Interviewer: What is the target, and where does the antibody sit?

Designer: It is an mRNA interferase from Bacillota. The modelled site combines its N-terminus, a helical patch and lysine-bearing strands. All structures and binding changes here are computed, with no measurement to confirm them.

Interviewer: The target sequence is: MRRGDIYYADLSPAVGSEQGGTRPVLVVQNNVGNKHSLTVIITAITSVIDKAKLPTHVEVNALEYGLTKDSVILLEQVRTLDKKRLKEKIGHIDGETMLKVNEALSISLGLGERV

The starting antibody Fv, numbered sequentially along each chain, is: VH: QVQLVQSGAEVKKPGASVKVSCKGSGYTFTQYDIEWVRQAPGQRLEWIGEIDTELGFAYYNQKFKGRVTLTVDISASTAYMELSSLRSEDTAVYYCARLPTPDEPFDTEVVWGQGTLVTVSS VL: DVVMTQSPLSLPVTPGEPASISCRSSQSVPEEFGNTGLNWYLQKPGQSPQLLIYGASNRFSGVPDRFSGSGSGTDFTLKISRVEAEDVGVYYCMQDNYGTYTFGQGTKVEIK

Folding the sequences together gives this model.
């Protein structure tokens, strides 16, 4: 398991407005954590391309990274999962996309600016 | 001491399959992915794929997808590479390895197996 | 697809002289945690590859200080300040693009 991997994750059971079922997620945890932790930090991937675009969204094309549809990585939807929730690895993002992910994640978490 | 020890050389006919083993010792086997790399005579090194030893999921170079299967037996601390429908161009030395990661360069002991020569001849 | 191109492909050297090997990537090599995903290996005759340099410029444990790496983006260089007889073999650069790996063609270093 490595930062930048895309897995299907089992999000069942869901609570309240949480989405359940199996869906794509991007691993954003550092590789020290990926090696040693029982949990993984991920962000949700959706094929629903809405009207409003946030600076925390990264668009990805269908047929890249193992995705079947044009999708958006939602860096504001950071979650910690138990690794048992992971299913199959379906792909891995490239270096250019990872740079966009790093920028969007920094914005989402308020990192990289001294205020 | 961290080691990866591979199974011995094999001679196969075209159309057969080969299964190479890679036993890890001296470390926690499930903490590190196993990478597979081959080198045909006089050719560059070529990455085949990786297996997550904790979860058992493999990811392949598209060039090999459909002919290569990577598996792991955690209880034996052993990874396996199976290559099917062998052709003469599959003659190569096959390596398993742990490769460095950018965020753990001094926590990662980079080690390669000794290599397994697979010869495919009629 | 990423293509890694090494130059020269053959490098005859006189012992005690410097050597320099170039590696060029068709795409910018990723950087993660301040480390560039560019590594250098030496494969001696009949042996497995040995890591020399990781993160473009960091010497792996036990590698002599006559080996140094530099570069960023698409252009990288391995230098050997004074070649020794034990340095003969094929040198490979390898790009780590977030867990997918691509090797250069190799540079055969041999003693004149």

What does VL p.Tyr98Asn do?

Designer: It ranks far worse. The tyrosine, in CDR-L3, lies against target His92, Asp94, Gly95 and Met98. Asparagine probably cannot cover that surface, though the variant yields no reliable pose to inspect.

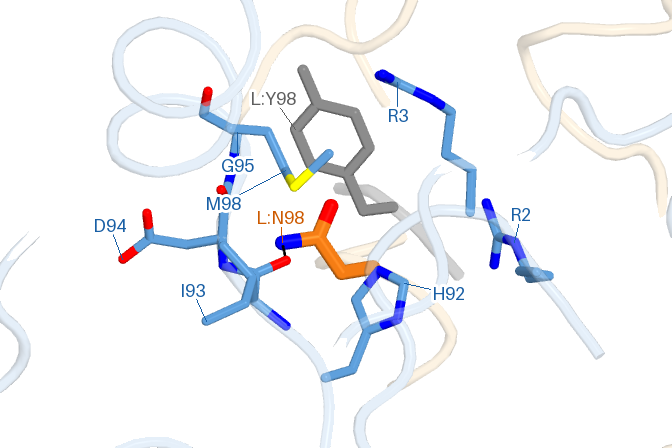
VL p.Tyr98Asn near target His92, Asp94, Gly95 and Met98, with the old side chain gray, the new orange and target residues blue. These views use one predicted model apiece and draw its polar contacts as dashes; a bond that most other predictions lack is treated as absent in the text.

Interviewer: And VH p.Gln31Arg + VH p.Glu54Gln + VL p.Gly99Glu?

Designer: Computed binding goes down sharply. Originally, VH Gln31 hydrogen-bonds to target His36, VH Glu54 pairs with target Lys83, and VL Gly99 grazes target Arg2. Removing a salt bridge and placing arginine near target Lys35 could both hurt, but the new arrangement is uncertain.

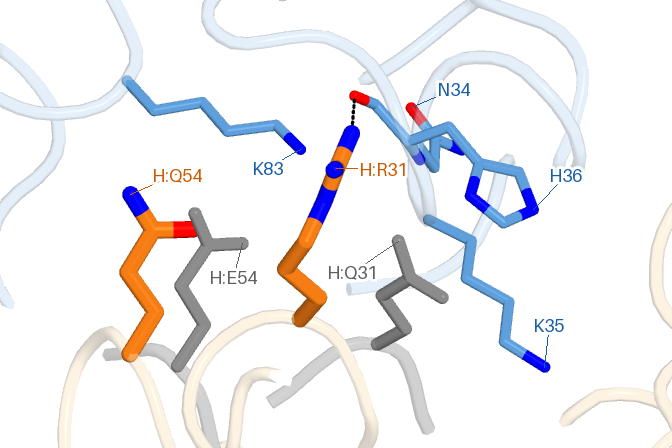
VH p.Gln31Arg + VH p.Glu54Gln with target Lys35, His36 and Lys83.

Interviewer: What about VL p.Phe33Ile, in CDR-L1?

Designer: It ranks about the same, so the starting design stays. The ring's contact with target Asn30 disappears, as does a hydrogen bond from VH Asp103 to the target Asn31 backbone. Neither seems essential.

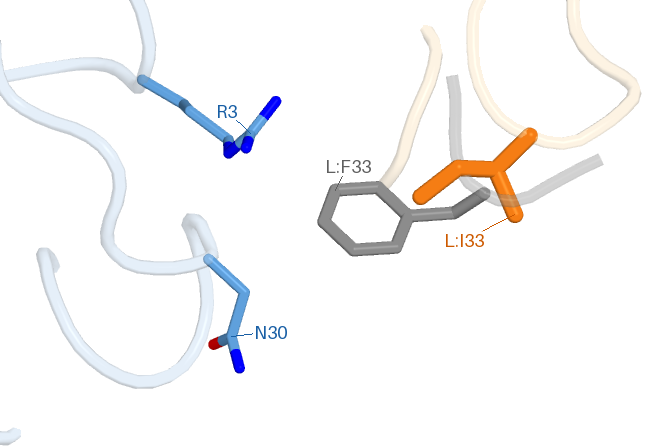
VL p.Phe33Ile beside target Arg3 and Asn30.

Interviewer: How does VH p.Glu50Ser + VH p.Leu55Lys + VH p.Glu104Asp fare?

Designer: It comes out far behind in the prediction, without a dependable pose. VH Glu50 and Glu104 form salt bridges with target Lys89 and Lys35, respectively; serine removes one charge and aspartate shortens the other's reach. Replacing VH Leu55 also puts a positive charge near target Lys83. Any of these might contribute.

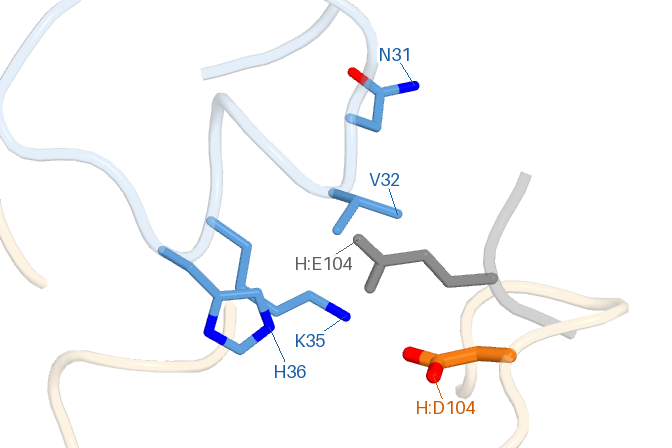
VH p.Glu104Asp, laid onto the earlier design's pose, with target Asn31, Val32, Lys35 and His36.

Interviewer: And VH p.Phe57Ile + VH p.Glu104Met + VL p.Phe33Gln?

Designer: The modelled interface improves, making this the best design so far. In CDR-H2, VH Ile57 keeps phenylalanine's contacts with target Lys87 and Glu88 and adds Tyr7 and Leu86, suggesting that a branched side chain fits more snugly. VH Met104 gives up glutamate's bonds to target Val32 and Lys35, and VL Gln33 loses touch with target Asn30. All three substitutions carry forward, though none can be credited alone.

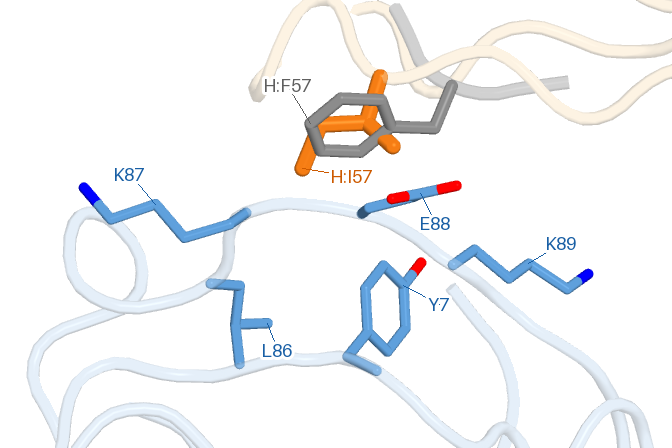
VH p.Phe57Ile among target Tyr7, Leu86, Lys87, Glu88 and Lys89.

Interviewer: On that background, what does VH p.Leu55Ser do?

Designer: It is predicted to diminish binding greatly. Leucine rests against target Lys83 and Leu86, whereas the serine variant cannot be placed with confidence. A small polar group probably cannot replace that hydrophobic contact.

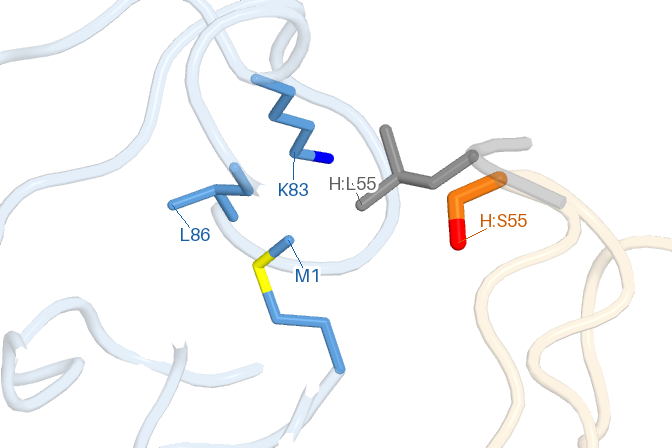
VH p.Leu55Ser with target Met1, Lys83 and Leu86.

Interviewer: What about VH p.Gln31Met + VH p.Met104Leu + VL p.Gly99Asp?

Designer: This trial ranks worse. VH Leu104 gains contact with target Asn31, Val32 and Lys35, and VL Asp99 with target His92. However, VH Met31 touches target His36 without glutamine's hydrogen bond, VH Asp33 and Asp52 release the target Met1 backbone, and VH Glu54 loses its salt bridge. The added packing apparently fails to repay those polar losses.

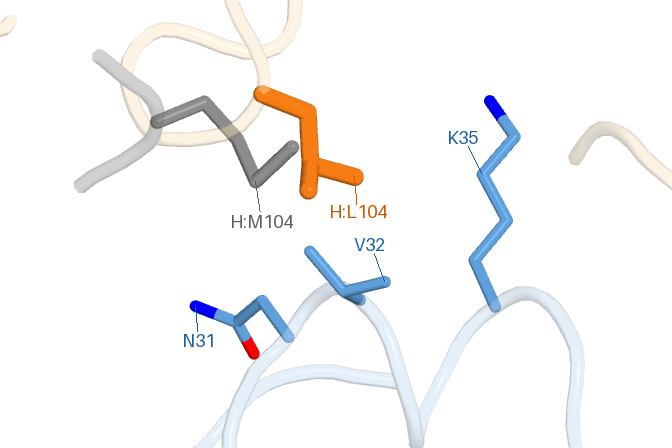
VH p.Met104Leu beside target Asn31, Val32 and Lys35.

Interviewer: And VL p.Tyr98Ile?

Designer: Computed binding goes down. Isoleucine still meets target His92, but loses tyrosine's contact with Asp94 and Gly95, including a hydrogen bond to the latter's backbone. Hydrophobicity alone seems insufficient without the ring's reach.

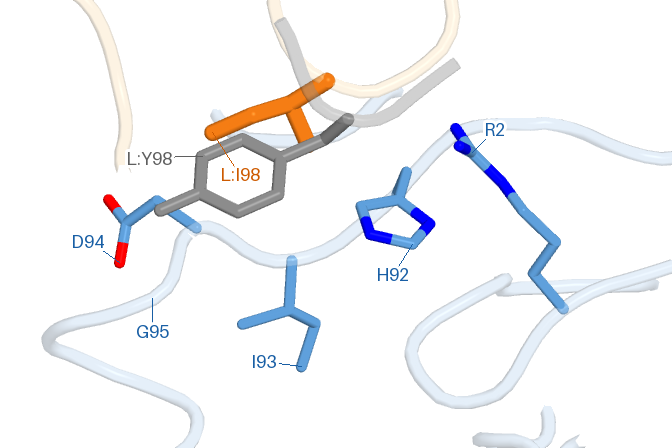
VL p.Tyr98Ile with target His92, Asp94 and Gly95.

Interviewer: What happens with VH p.Tyr32Gly, in CDR-H1?

Designer: It comes out ahead in the prediction and is kept in the best design so far. Tyrosine leans on target Lys35, which glycine only brushes. Elsewhere, VL Tyr98 regains target Met98 and VL Thr100 hydrogen-bonds to target His92, while a contact with target Ile90 and the bond to target Gly95 disappear. VH Arg98 also ends up near the like-charged target Lys35. Removing the ring may let the antibody settle differently, but these mixed changes offer no clear explanation.

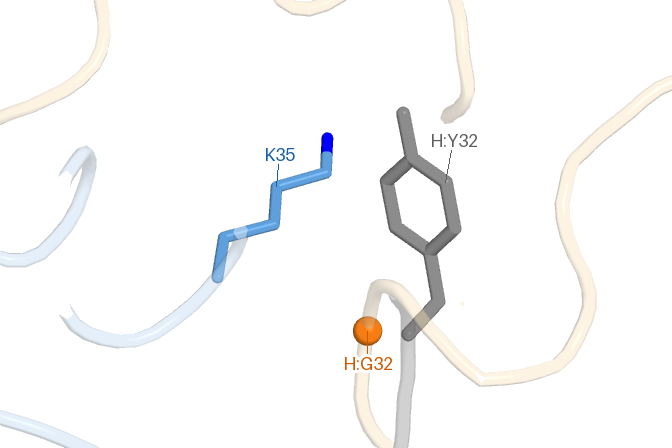
VH p.Tyr32Gly next to target Lys35.

Interviewer: How about VL p.Asn97Tyr + VL p.Tyr98Gln + VL p.Thr100Asn?

Designer: The modelled interface deteriorates. The hydrogen bonds from VL Asn97 and Thr100 to target His92 vanish, along with that from VL Tyr101 to target Arg2. VL Gln98 reaches target Tyr65 and Asp94, but VL Tyr97 merely skims the surface and VL Asn100 finds no lasting partner. Together, the substitutions seem to loosen this loop's hold.

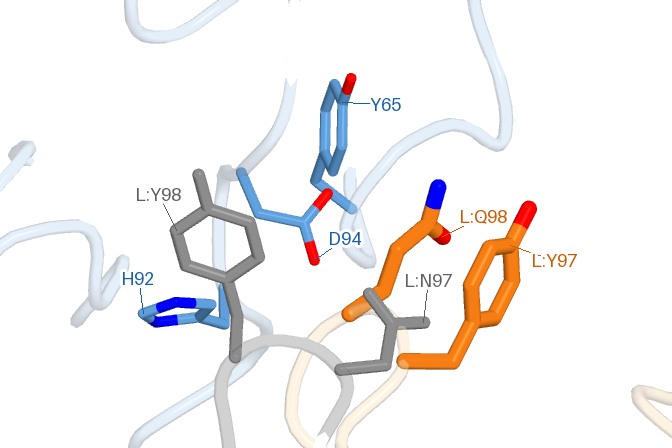
VL p.Asn97Tyr + VL p.Tyr98Gln, with the old binder laid onto the new pose, near target Tyr65, His92 and Asp94.

Interviewer: And VH p.Gln31Trp?

Designer: Predicted binding is essentially unchanged, so glutamine stays. Tryptophan lies against target Lys35 and His36 without the hydrogen bond to the histidine. Its broad ring may compensate for that loss.

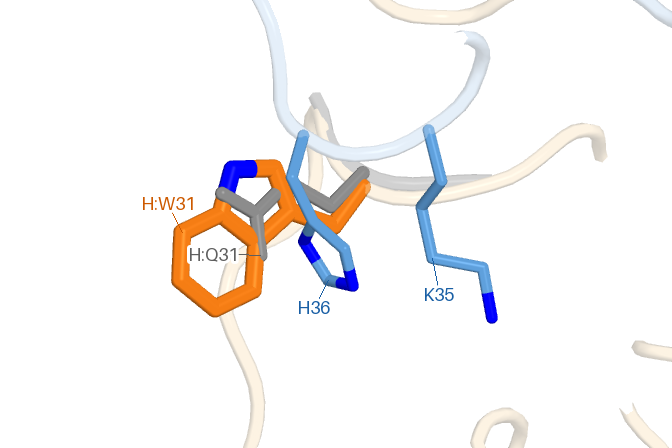
VH p.Gln31Trp beside target Lys35 and His36.

Interviewer: What does VH p.Thr101Asp do, in CDR-H3?

Designer: It ranks worse. Threonine sits against target Arg2, while aspartate makes no stable contact despite its complementary charge. VL Tyr98 also loses target Met98, and VL Thr100 its bond to target His92. Fit appears to matter more than charge here.

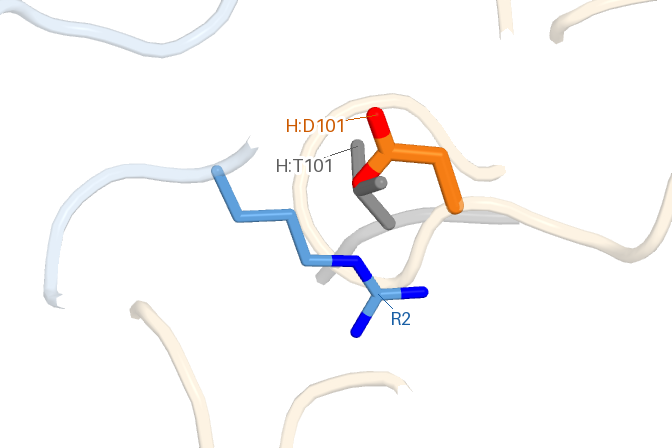
VH p.Thr101Asp with target Arg2.

Interviewer: And VH p.Arg98Tyr?

Designer: That is predicted to diminish binding. Tyrosine removes the positive charge near target Lys35 but has no persistent target contact itself. Hydrogen bonds from VH Gln31 to target His36 and VL Thr100 to target His92 are lost, although others form. Arginine may help shape the neighbouring loops.

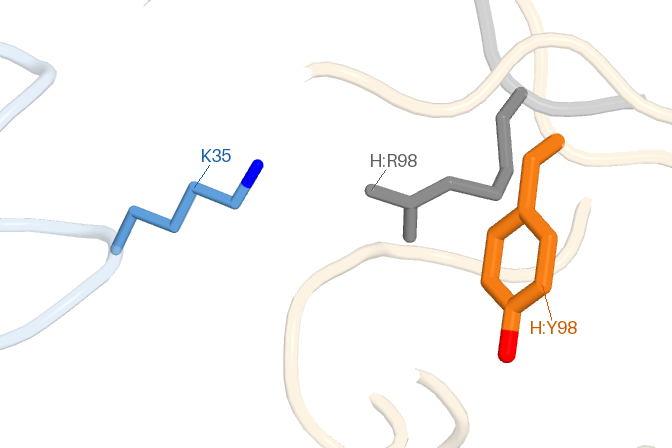
VH p.Arg98Tyr with target Lys35.

Interviewer: What about VH p.Gln31Thr + VH p.Tyr59Trp + VL p.Tyr101His?

Designer: Computed binding goes down steeply. VH Trp59 adds target Ile90 to tyrosine's contacts with Lys89 and Gly91, but VH Thr31 lacks the hydrogen bond to target His36. Target Arg2 loses both its bond to VL Tyr101 and its salt bridge with VL Glu32, and VL Thr100 no longer bonds to target His92. These polar losses are plausible causes, though no substitution is isolated.

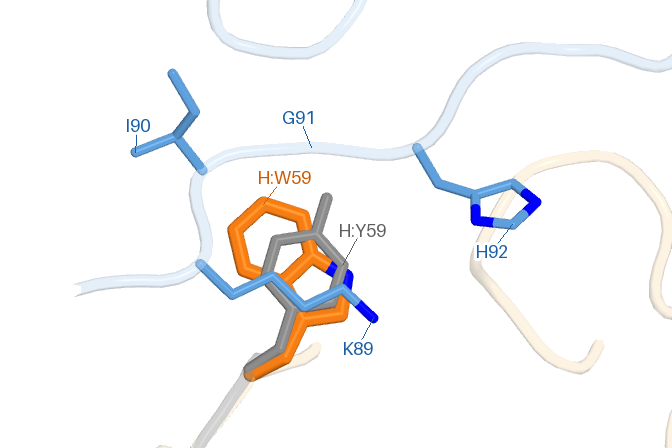
VH p.Tyr59Trp along target Lys89, Ile90, Gly91 and His92.

Interviewer: Which design is best overall?

Designer: The one carrying VH p.Tyr32Gly + VH p.Phe57Ile + VH p.Glu104Met + VL p.Phe33Gln. It ranks far better than the start, with a confidently predicted interface.

Its sequence is: VH: QVQLVQSGAEVKKPGASVKVSCKGSGYTFTQGDIEWVRQAPGQRLEWIGEIDTELGIAYYNQKFKGRVTLTVDISASTAYMELSSLRSEDTAVYYCARLPTPDMPFDTEVVWGQGTLVTVSS VL: DVVMTQSPLSLPVTPGEPASISCRSSQSVPEEQGNTGLNWYLQKPGQSPQLLIYGASNRFSGVPDRFSGSGSGTDFTLKISRVEAEDVGVYYCMQDNYGTYTFGQGTKVEIK

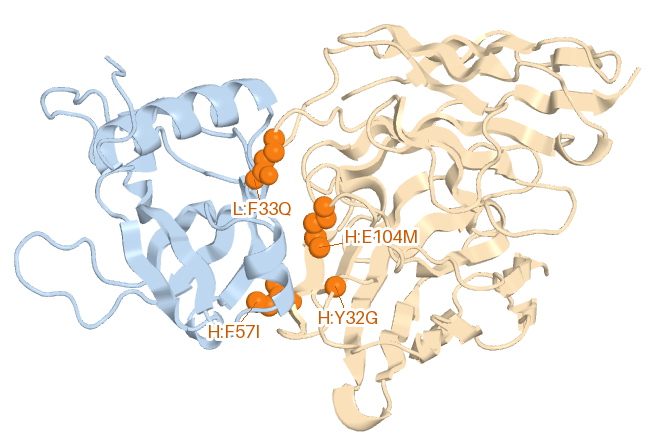
The whole final complex, with the target pale blue, the binder pale orange and side chains that differ from the start as orange spheres.

Interviewer: So what does this target want from a binder?

Designer: The predictions favor well-placed acidic side chains facing its basic ones: VH Glu50, Glu54 and Glu109 pair with target Lys89, Lys83 and Lys35, respectively. At the N-terminus, VH Asp33 and Asp52 hold the target Met1 backbone, while VL Glu32, VL Asp96, VL Tyr101 and VH Thr101 surround target Arg2.

They also favor aliphatic side chains, VH Leu55 and Ile57, around target Leu86, and a large aromatic, VL Tyr98, across the target stretch from His92 to Met98. Beside it, VL Asn97 and Thr100 supply hydrogen bonds to target His92. Near target Lys35, glycine is preferred to tyrosine at VH position 32, and VH Met104 touches the helix in the final model. VH position 31 and VL position 33 tolerate some change.

The predictions argue against shrinking VL Tyr98, making VH Leu55 polar, or trading the polar network for extra packing. Charge alone is a poor guide: both adding an acid near target Arg2 and removing an arginine near target Lys35 lower computed binding.